The target is a bacteriocin immunity protein from Streptococcus.

Target sequence: MTEKEFTEELVDIILSDISMEERNIIIEAKNNIENNEFFYKIIFNLKLRLGFLGIKGKLSPVTSEFYAKLLHDFPGREWGVPIRKLPKDNK

Starting nanobody, numbered sequentially along the chain: QVQLQESGGGLVQAGGSLRLSCAASGRTDGVFITGWYRQAPGKERELVATIFLNGVTFYADSVRGRFTIARDNAKNTVYLQMNSLNPEDTAVYYCNAVRLNLEDLTIDFYWGQGTQVTVSS

Predicted starting complex, target first:
């Protein structure tokens, strides 16, 4: 998935029937892309913040589908890929 | 640590059905996605079906309408009902769980050892 395709998907989700909590998380991700934040940090933050809603059972169907894509397209070590350390946040 | 144990695999004729089970144990607090992946010889592991804590499900296009994922919360067990099986469904099926670790704020993934499903013509 390219950065352009990712940004277009974020816009689609923002416009969907989702909660304000979900919408604010996605809007923040889009703003960070527009402000040239490192893409790996945007992905990490999305996984964590949406994951927190996930353990509360608060993800809408649209956001749940997006979350499944996020995990699949940007896998961590448990997906059978080699373990990699995340870079320190240098901002 | 989350431990996942698959069962229910085996040999079945084309057009038949199988039901896979995945029992979760250990540190299951914080698990919010459970699902099934499969890997055929020479292919990449692919998503089959997932279920979220709130009951939302997602299916790969190749299995939609034929496979159903369900969860029994009392038993910490997720099932995959596989109907109308064809030889292309032959693979090792892996249970997967996604857990938010609140101690270090990481997303952890857990895998079972896999169960073989073989569909003969």
């Amino acid at each position: 998935m390219t950065e352009k395709e990712f940004t277009e998907e974020l816009v689609d989700i923002i416009l969907s029937d989702i909660s304000m909590e979900e919408r604010n998380i996605i809007i923040e991700a889009k703003n960070n892309i527009e402000n040239n934040e490192f893409f790996y940090k945007i992905i990490f933050n999305l996984k964590l913040r949406l994951g927190f809603l996930g353990i509360k059972g608060k993800l809408s169907p649209v956001t749940s589908e997006f979350y499944a894509k996020l995990l699949h397209d940007f896998p961590g070590r448990e997906w059978g890929v080699p373990i990699r350390k995340l870079p320190k946040d240098n901002k | 640590q989350v431990q996942l144990q698959e069962s229910g695999g085996g040999l079945v004729q084309a057009g038949g059905s199988l039901r896979l089970s995945c029992a979760a144990s250990g540190r299951t607090d914080g698990v919010f996605i459970t699902g099934w992946y499969r890997q055929a010889p020479g292919k990449e592991r692919e998503l089959v079906a997932t279920i979220f804590l709130n009951g939302v499900t997602f299916y790969a296009d190749s299995v939609r309408g034929r496979f159903t994922i369900a969860r029994d919360n009392a038993k910490n067990t997720v099932y995959l009902q596989m109907n109308s099986l064809n030889p292309e469904d032959t693979a090792v099926y892996y249970c997967n769980a996604v857990r938010l670790n609140l101690e270090d704020l990481t997303i952890d993934f857990y895998w079972g050892q896999g169960t073989q499903v073989t569909v003969s013509s």

Every structure here, and every gain, loss or tie in binding, is computed rather than measured.

The first candidate, p.Phe32Leu, is worth a look because it is predicted to impair binding severely. In CDR1 of the starting nanobody, our initial baseline, Phe32 lies against the target's Gly51, Gly54, Ile55 and Tyr67. With leucine, the complex can no longer be modelled reliably. Glycines leave a flat, open patch on a helix, and an aromatic ring probably covers it better than a smaller, branched side chain can.

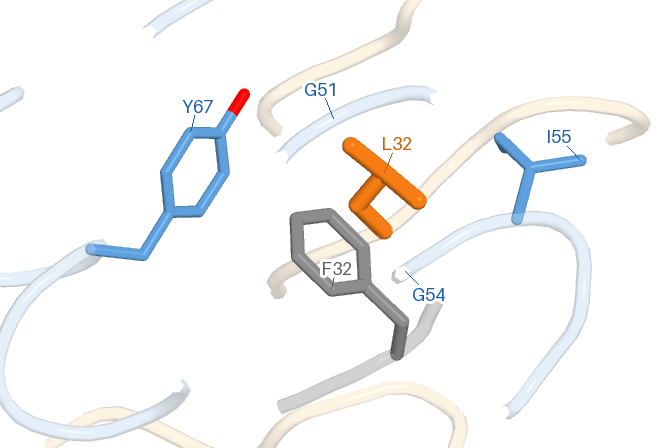
The p.Phe32Leu site beside target Gly51, Gly54, Ile55 and Tyr67, with the old side chain in gray, the new one in orange and target residues in blue. Here and below, any dashes link polar atoms that lie close in one sampled model; only those that persist from model to model count as bonds in the text.

The replacement p.Leu53Phe leaves the binder's predicted hold on the target looser than the baseline's. Leu53, in CDR2, rests against the target's Ile55, and the phenylalanine version finds no convincing binding position. Both side chains are hydrophobic, so the trouble may be fitting a broad, rigid ring where leucine sits.

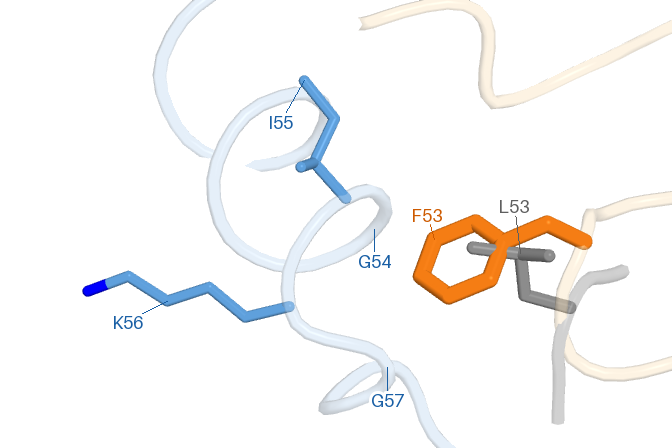
The p.Leu53Phe site with target Gly54, Ile55, Lys56 and Gly57.

In CDR3, p.Tyr110His renders the binder more potent at binding the target, as modelled. Neither tyrosine nor histidine makes lasting contact with the target, so the contacts don't explain the gain. This candidate becomes the baseline.

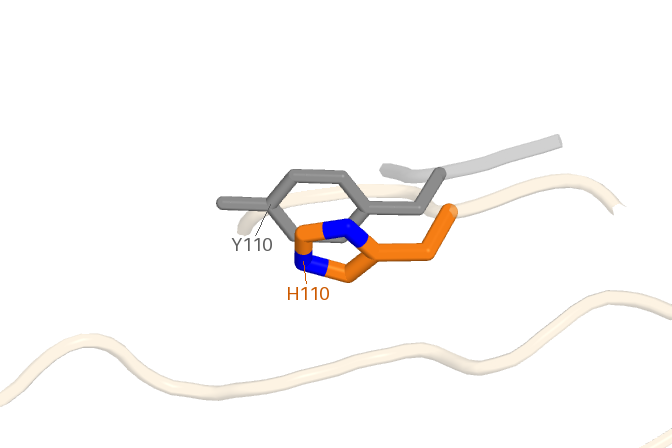
The p.Tyr110His site, with no target residue near enough to draw.

Following p.Leu100His, the binder is expected to bind much less tightly. Leu100 in CDR3 nestles against the target's Phe52 and Ile55, whereas histidine leaves the docking uncertain. A polar ring is probably a poor partner for these two greasy side chains, which offer it no hydrogen bonds in exchange for the water it would shed.

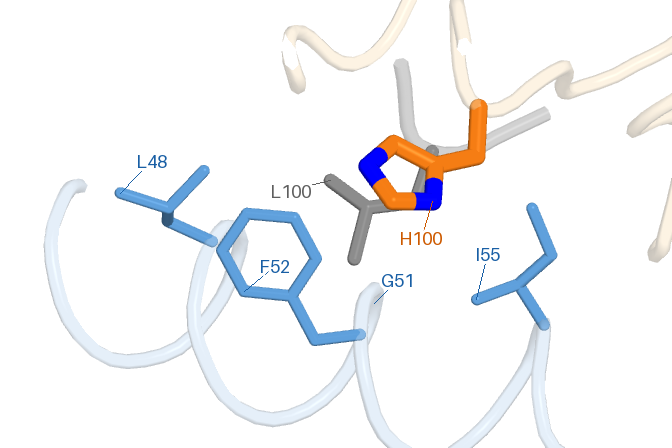
The p.Leu100His site with target Leu48, Gly51, Phe52 and Ile55.

Also in CDR3, p.Phe109Asp deserves a look because it weakens predicted binding. Phe109 packs against the target's Leu71, Glu78 and Trp79, but aspartate keeps no stable contact. The binder's framework residues Tyr37 and Trp111 lose touch with Trp79 too. This suggests that the phenyl ring holds together a hydrophobic cluster, a job ill suited to a short, negatively charged side chain, especially near Glu78.

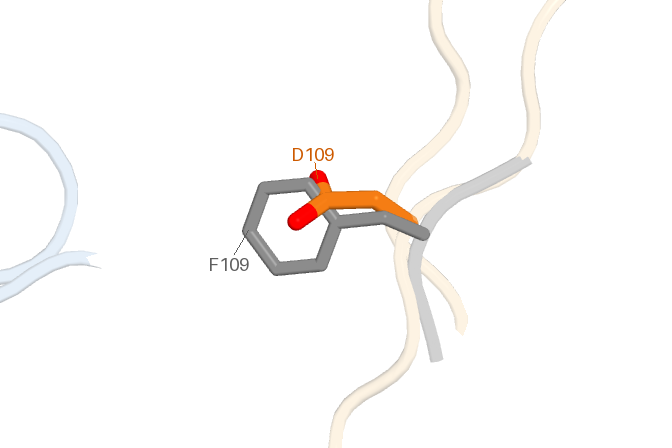
The p.Phe109Asp site, with the old binder superimposed on the new pose and no target residue near enough to draw.

One position earlier, p.Asp108Arg tightens the modelled grip on the target. Aspartate has no persistent contact, while arginine just grazes the target's Glu78. Elsewhere, the binder's Leu100 picks up target Gly51, and its Leu105 lets go of target Leu48. Trading a negative charge for a positive one near a glutamate may help electrostatically, though the contact is too faint to call a salt bridge. Arg108 joins His110 in the baseline.

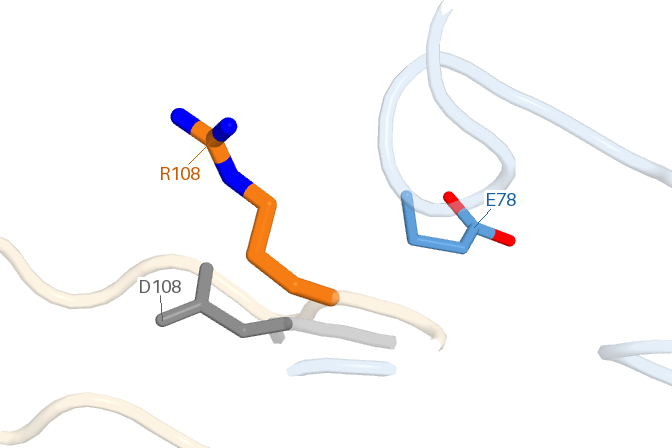
The p.Asp108Arg site with target Glu78.

Over in CDR1, p.Gly30Asn makes the binder about as potent a predicted binder as the baseline. Glycine only brushes the target's Ile55. Asparagine packs against it, but the binder's Leu100 loses its contact with target Gly51. The extra touch seems to bring little net benefit, and Gly30 stays.

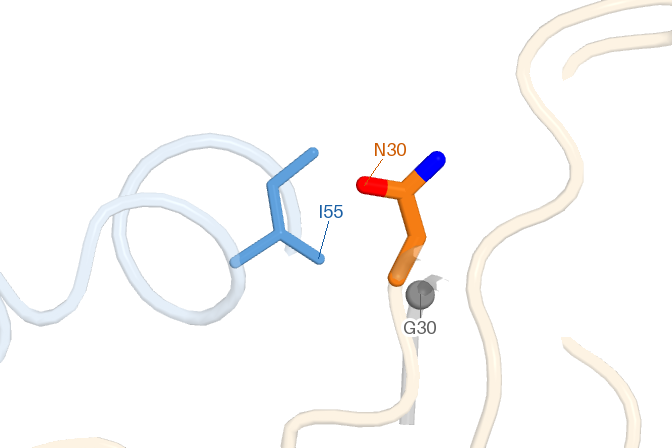
The p.Gly30Asn site with target Ile55.

With p.Ile33Met, the binder is predicted to bind more tightly. Ile33 in CDR1 reaches only the target's Tyr67, while methionine also reaches Ala68 and Leu71. The binder's Asn54 gains a hydrogen bond to the backbone of target Gly57, although its Leu100 slips off target Gly51. Methionine's longer, flexible chain plausibly follows the hydrophobic face of this helix better than branched isoleucine does. Met33 is carried forward with Arg108 and His110.

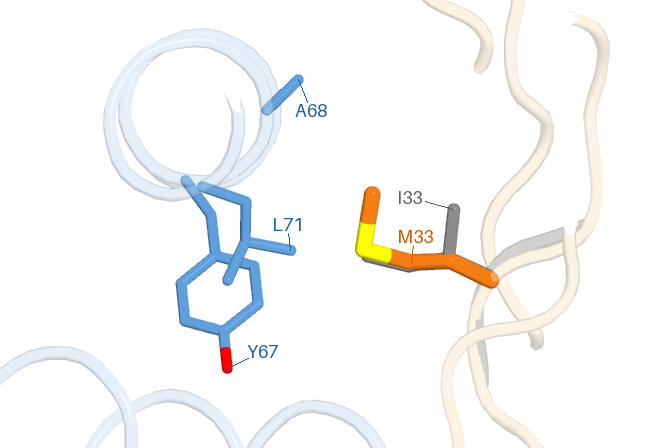
The p.Ile33Met site with target Tyr67, Ala68 and Leu71.

The candidate p.Phe58Tyr is of interest because it scarcely moves predicted binding. Either ring at this CDR2 position lies against the target's Glu65 and Ala68. The added hydroxyl appears to be tolerated without finding a useful partner, and the baseline keeps Phe58.

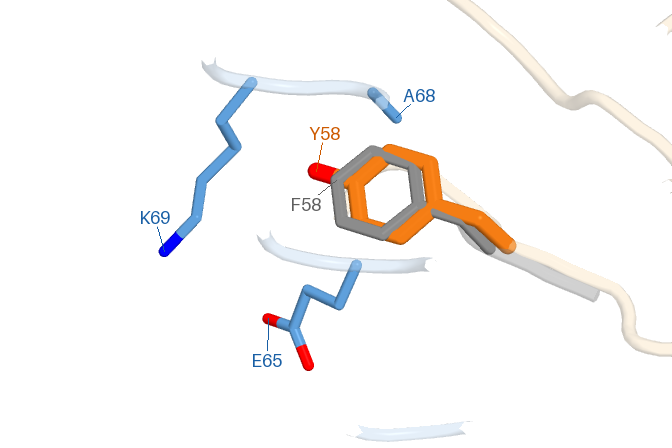
The p.Phe58Tyr site with target Glu65, Ala68 and Lys69.

Back in CDR1, p.Gly30Met loosens the computed hold on the target. Methionine turns glycine's glancing contact with target Ile55 into real packing, and the binder's Trp111 gains a hydrogen bond to the backbone of target Trp79. However, the binder's Leu102 loses Ile55. Since asparagine packs here without a penalty, the cost may come from this longer side chain displacing an existing partner of Ile55. The baseline is unchanged.

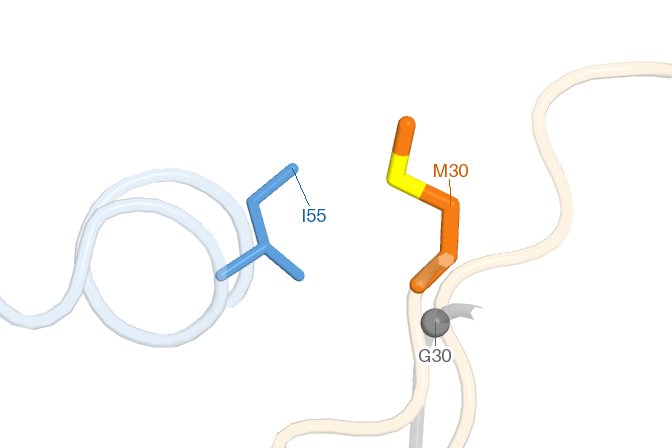
The p.Gly30Met site with target Ile55.

The replacement p.Phe109Tyr renders the binder less potent in its predicted binding. In the current baseline, Phe109 packs against the target's Leu71, Glu78 and Trp79 and shares a backbone-to-backbone hydrogen bond with Glu78. Tyrosine keeps Leu71 and Trp79, adds Pro75 and hydrogen-bonds to the Leu71 backbone, while the binder's Phe58 picks up target Lys69. Both interactions with Glu78 disappear, though. Accommodating the hydroxyl may shift the residue out of a better arrangement. Taken with the aspartate result, this points to a preference for a nonpolar ring, and Phe109 stays.

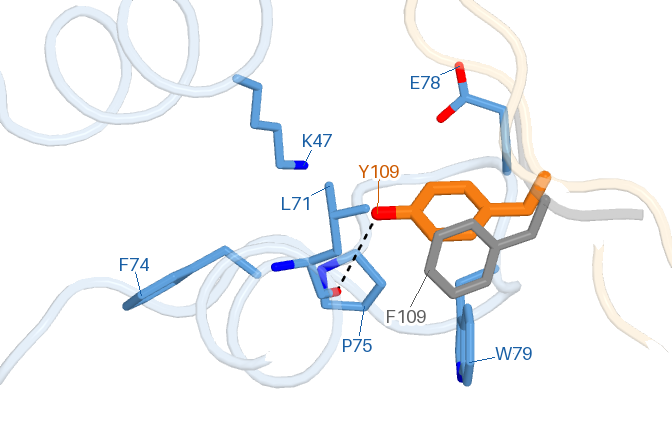
The p.Phe109Tyr site with target Lys47, Leu71, Phe74, Pro75, Glu78 and Trp79.

After p.Gly30His, the binder is expected to bind about as tightly as the baseline. Histidine packs against the target's Ile55, which glycine hardly meets, and the binder's Trp111 again hydrogen-bonds to the backbone of target Trp79. This time Leu102 of the binder keeps its contact with Ile55, which may be why histidine avoids methionine's penalty. Added packing from position 30 still buys nothing, so glycine remains.

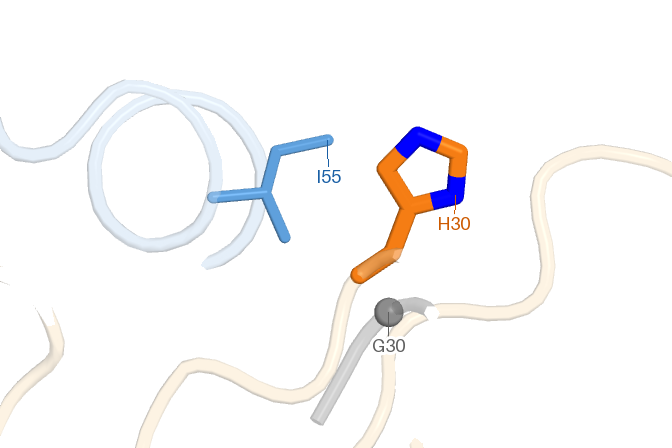
The p.Gly30His site with target Ile55.

In CDR2, p.Phe52Tyr merits a look because it impairs modelled binding. The binder's Phe52 sits against the target's Leu59, Ser64 and Tyr67. Tyrosine retains the first two and hydrogen-bonds to the backbone of Ser64 and Ala68, and the binder's framework Leu47 now meets target Ala68. The packing against Tyr67 is lost. As at position 109, new hydrogen bonds apparently fail to repay the disruption of a well-seated phenyl ring, and the replacement is dropped.

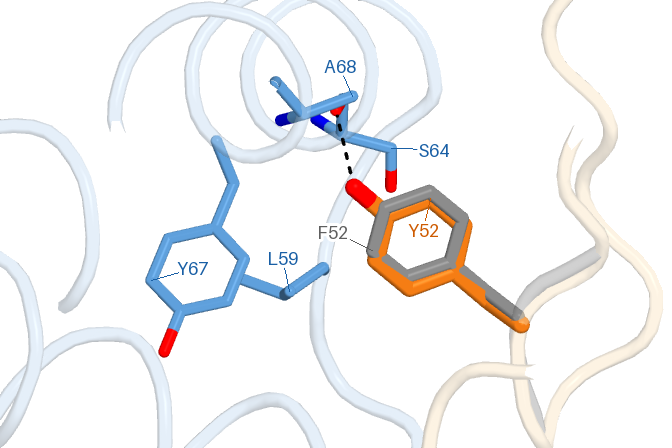
The p.Phe52Tyr site with target Leu59, Ser64, Tyr67 and Ala68.

The candidate p.Leu102Arg leaves the predicted hold about where it was. Leu102 in CDR3 touches the target's Phe52 and Ile55, and arginine keeps only Ile55. Meanwhile the binder's Leu100 regains target Gly51, and its Trp111 hydrogen-bonds to the backbone of target Trp79. Arginine's hydrocarbon stem can plausibly stand in for part of leucine while its charged tip stays in water. With no clear gain, the baseline retains Leu102.

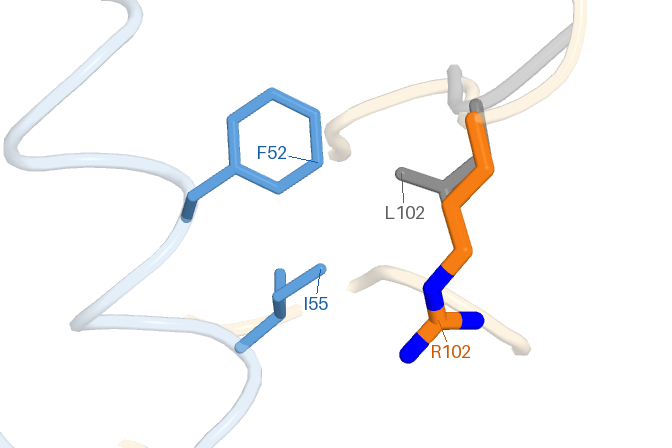
The p.Leu102Arg site with target Phe52 and Ile55.

In CDR1, p.Phe32Gln makes the binder far less potent at binding, by prediction. Phenylalanine's contacts with the target's Gly51, Gly54, Ile55 and Tyr67 give way to a complex with no dependable arrangement. Polar glutamine and hydrophobic leucine both fare badly here, which strengthens the inference that this patch needs the broad, flat ring. Phe32 stays.

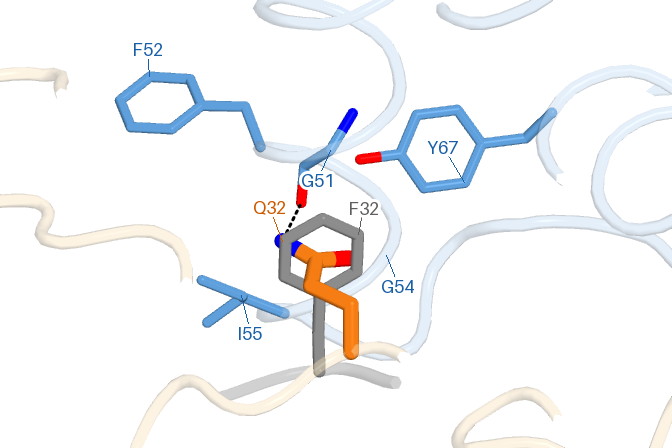
The p.Phe32Gln site with target Gly51, Phe52, Gly54, Ile55 and Tyr67.

Following p.Thr50Ser, the binder is predicted to bind less tightly. Threonine and serine at this CDR2 position both only skim the target's Ala68. The differences lie nearby, where the binder's Leu47 gains target Ala68 and its Met33 loses target Tyr67. Threonine's methyl group may help seat the neighboring side chains, so the baseline keeps it.

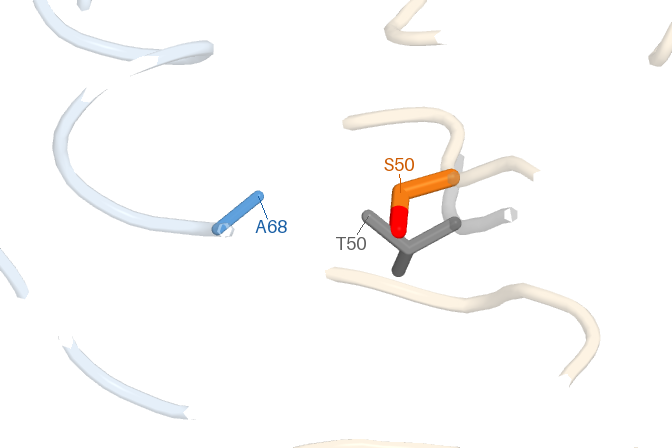
The p.Thr50Ser site with target Ala68.

The best design overall is p.Ile33Met + p.Asp108Arg + p.Tyr110His. Its predicted binding is far better than the starting nanobody's, and its interface is modelled with confidence.

Final sequence: QVQLQESGGGLVQAGGSLRLSCAASGRTDGVFMTGWYRQAPGKERELVATIFLNGVTFYADSVRGRFTIARDNAKNTVYLQMNSLNPEDTAVYYCNAVRLNLEDLTIRFHWGQGTQVTVSS

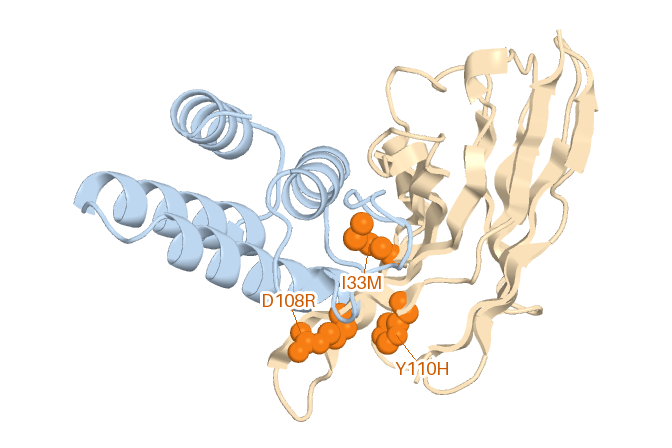
The whole final complex, with the target in pale blue, the binder in pale orange and the side chains that differ from the start as orange spheres.

For this target, the predictions favor close, mostly hydrophobic packing anchored by three of the binder's phenylalanines. Phe32 covers the target's glycine patch beside Ile55 and Tyr67. Phe52 fits against target Leu59, Ser64 and Tyr67. Phe109 meets target Leu71, Glu78 and Trp79, with the binder's Tyr37 and Trp111 also flanking Trp79.

Around these rings, the models prefer the binder's leucines at 53 and 100, both against target Ile55, a flexible methionine at 33 to span target Tyr67, Ala68 and Leu71, and threonine over serine at 50. They also favor arginine over aspartate at binder position 108, near target Glu78, and histidine at 110 for reasons the contacts don't reveal. Binder position 58 accepts phenylalanine or tyrosine, 102 accepts leucine or arginine, and 30 accepts glycine, asparagine or histidine.

The predictions argue against removing the ring at binder position 32 or 109, adding a hydroxyl at 52 or 109, or placing phenylalanine at 53, histidine at 100 or methionine at 30. In these models, an extra contact or hydrogen bond is a poor bargain when it costs one of the close fits already holding the interface together.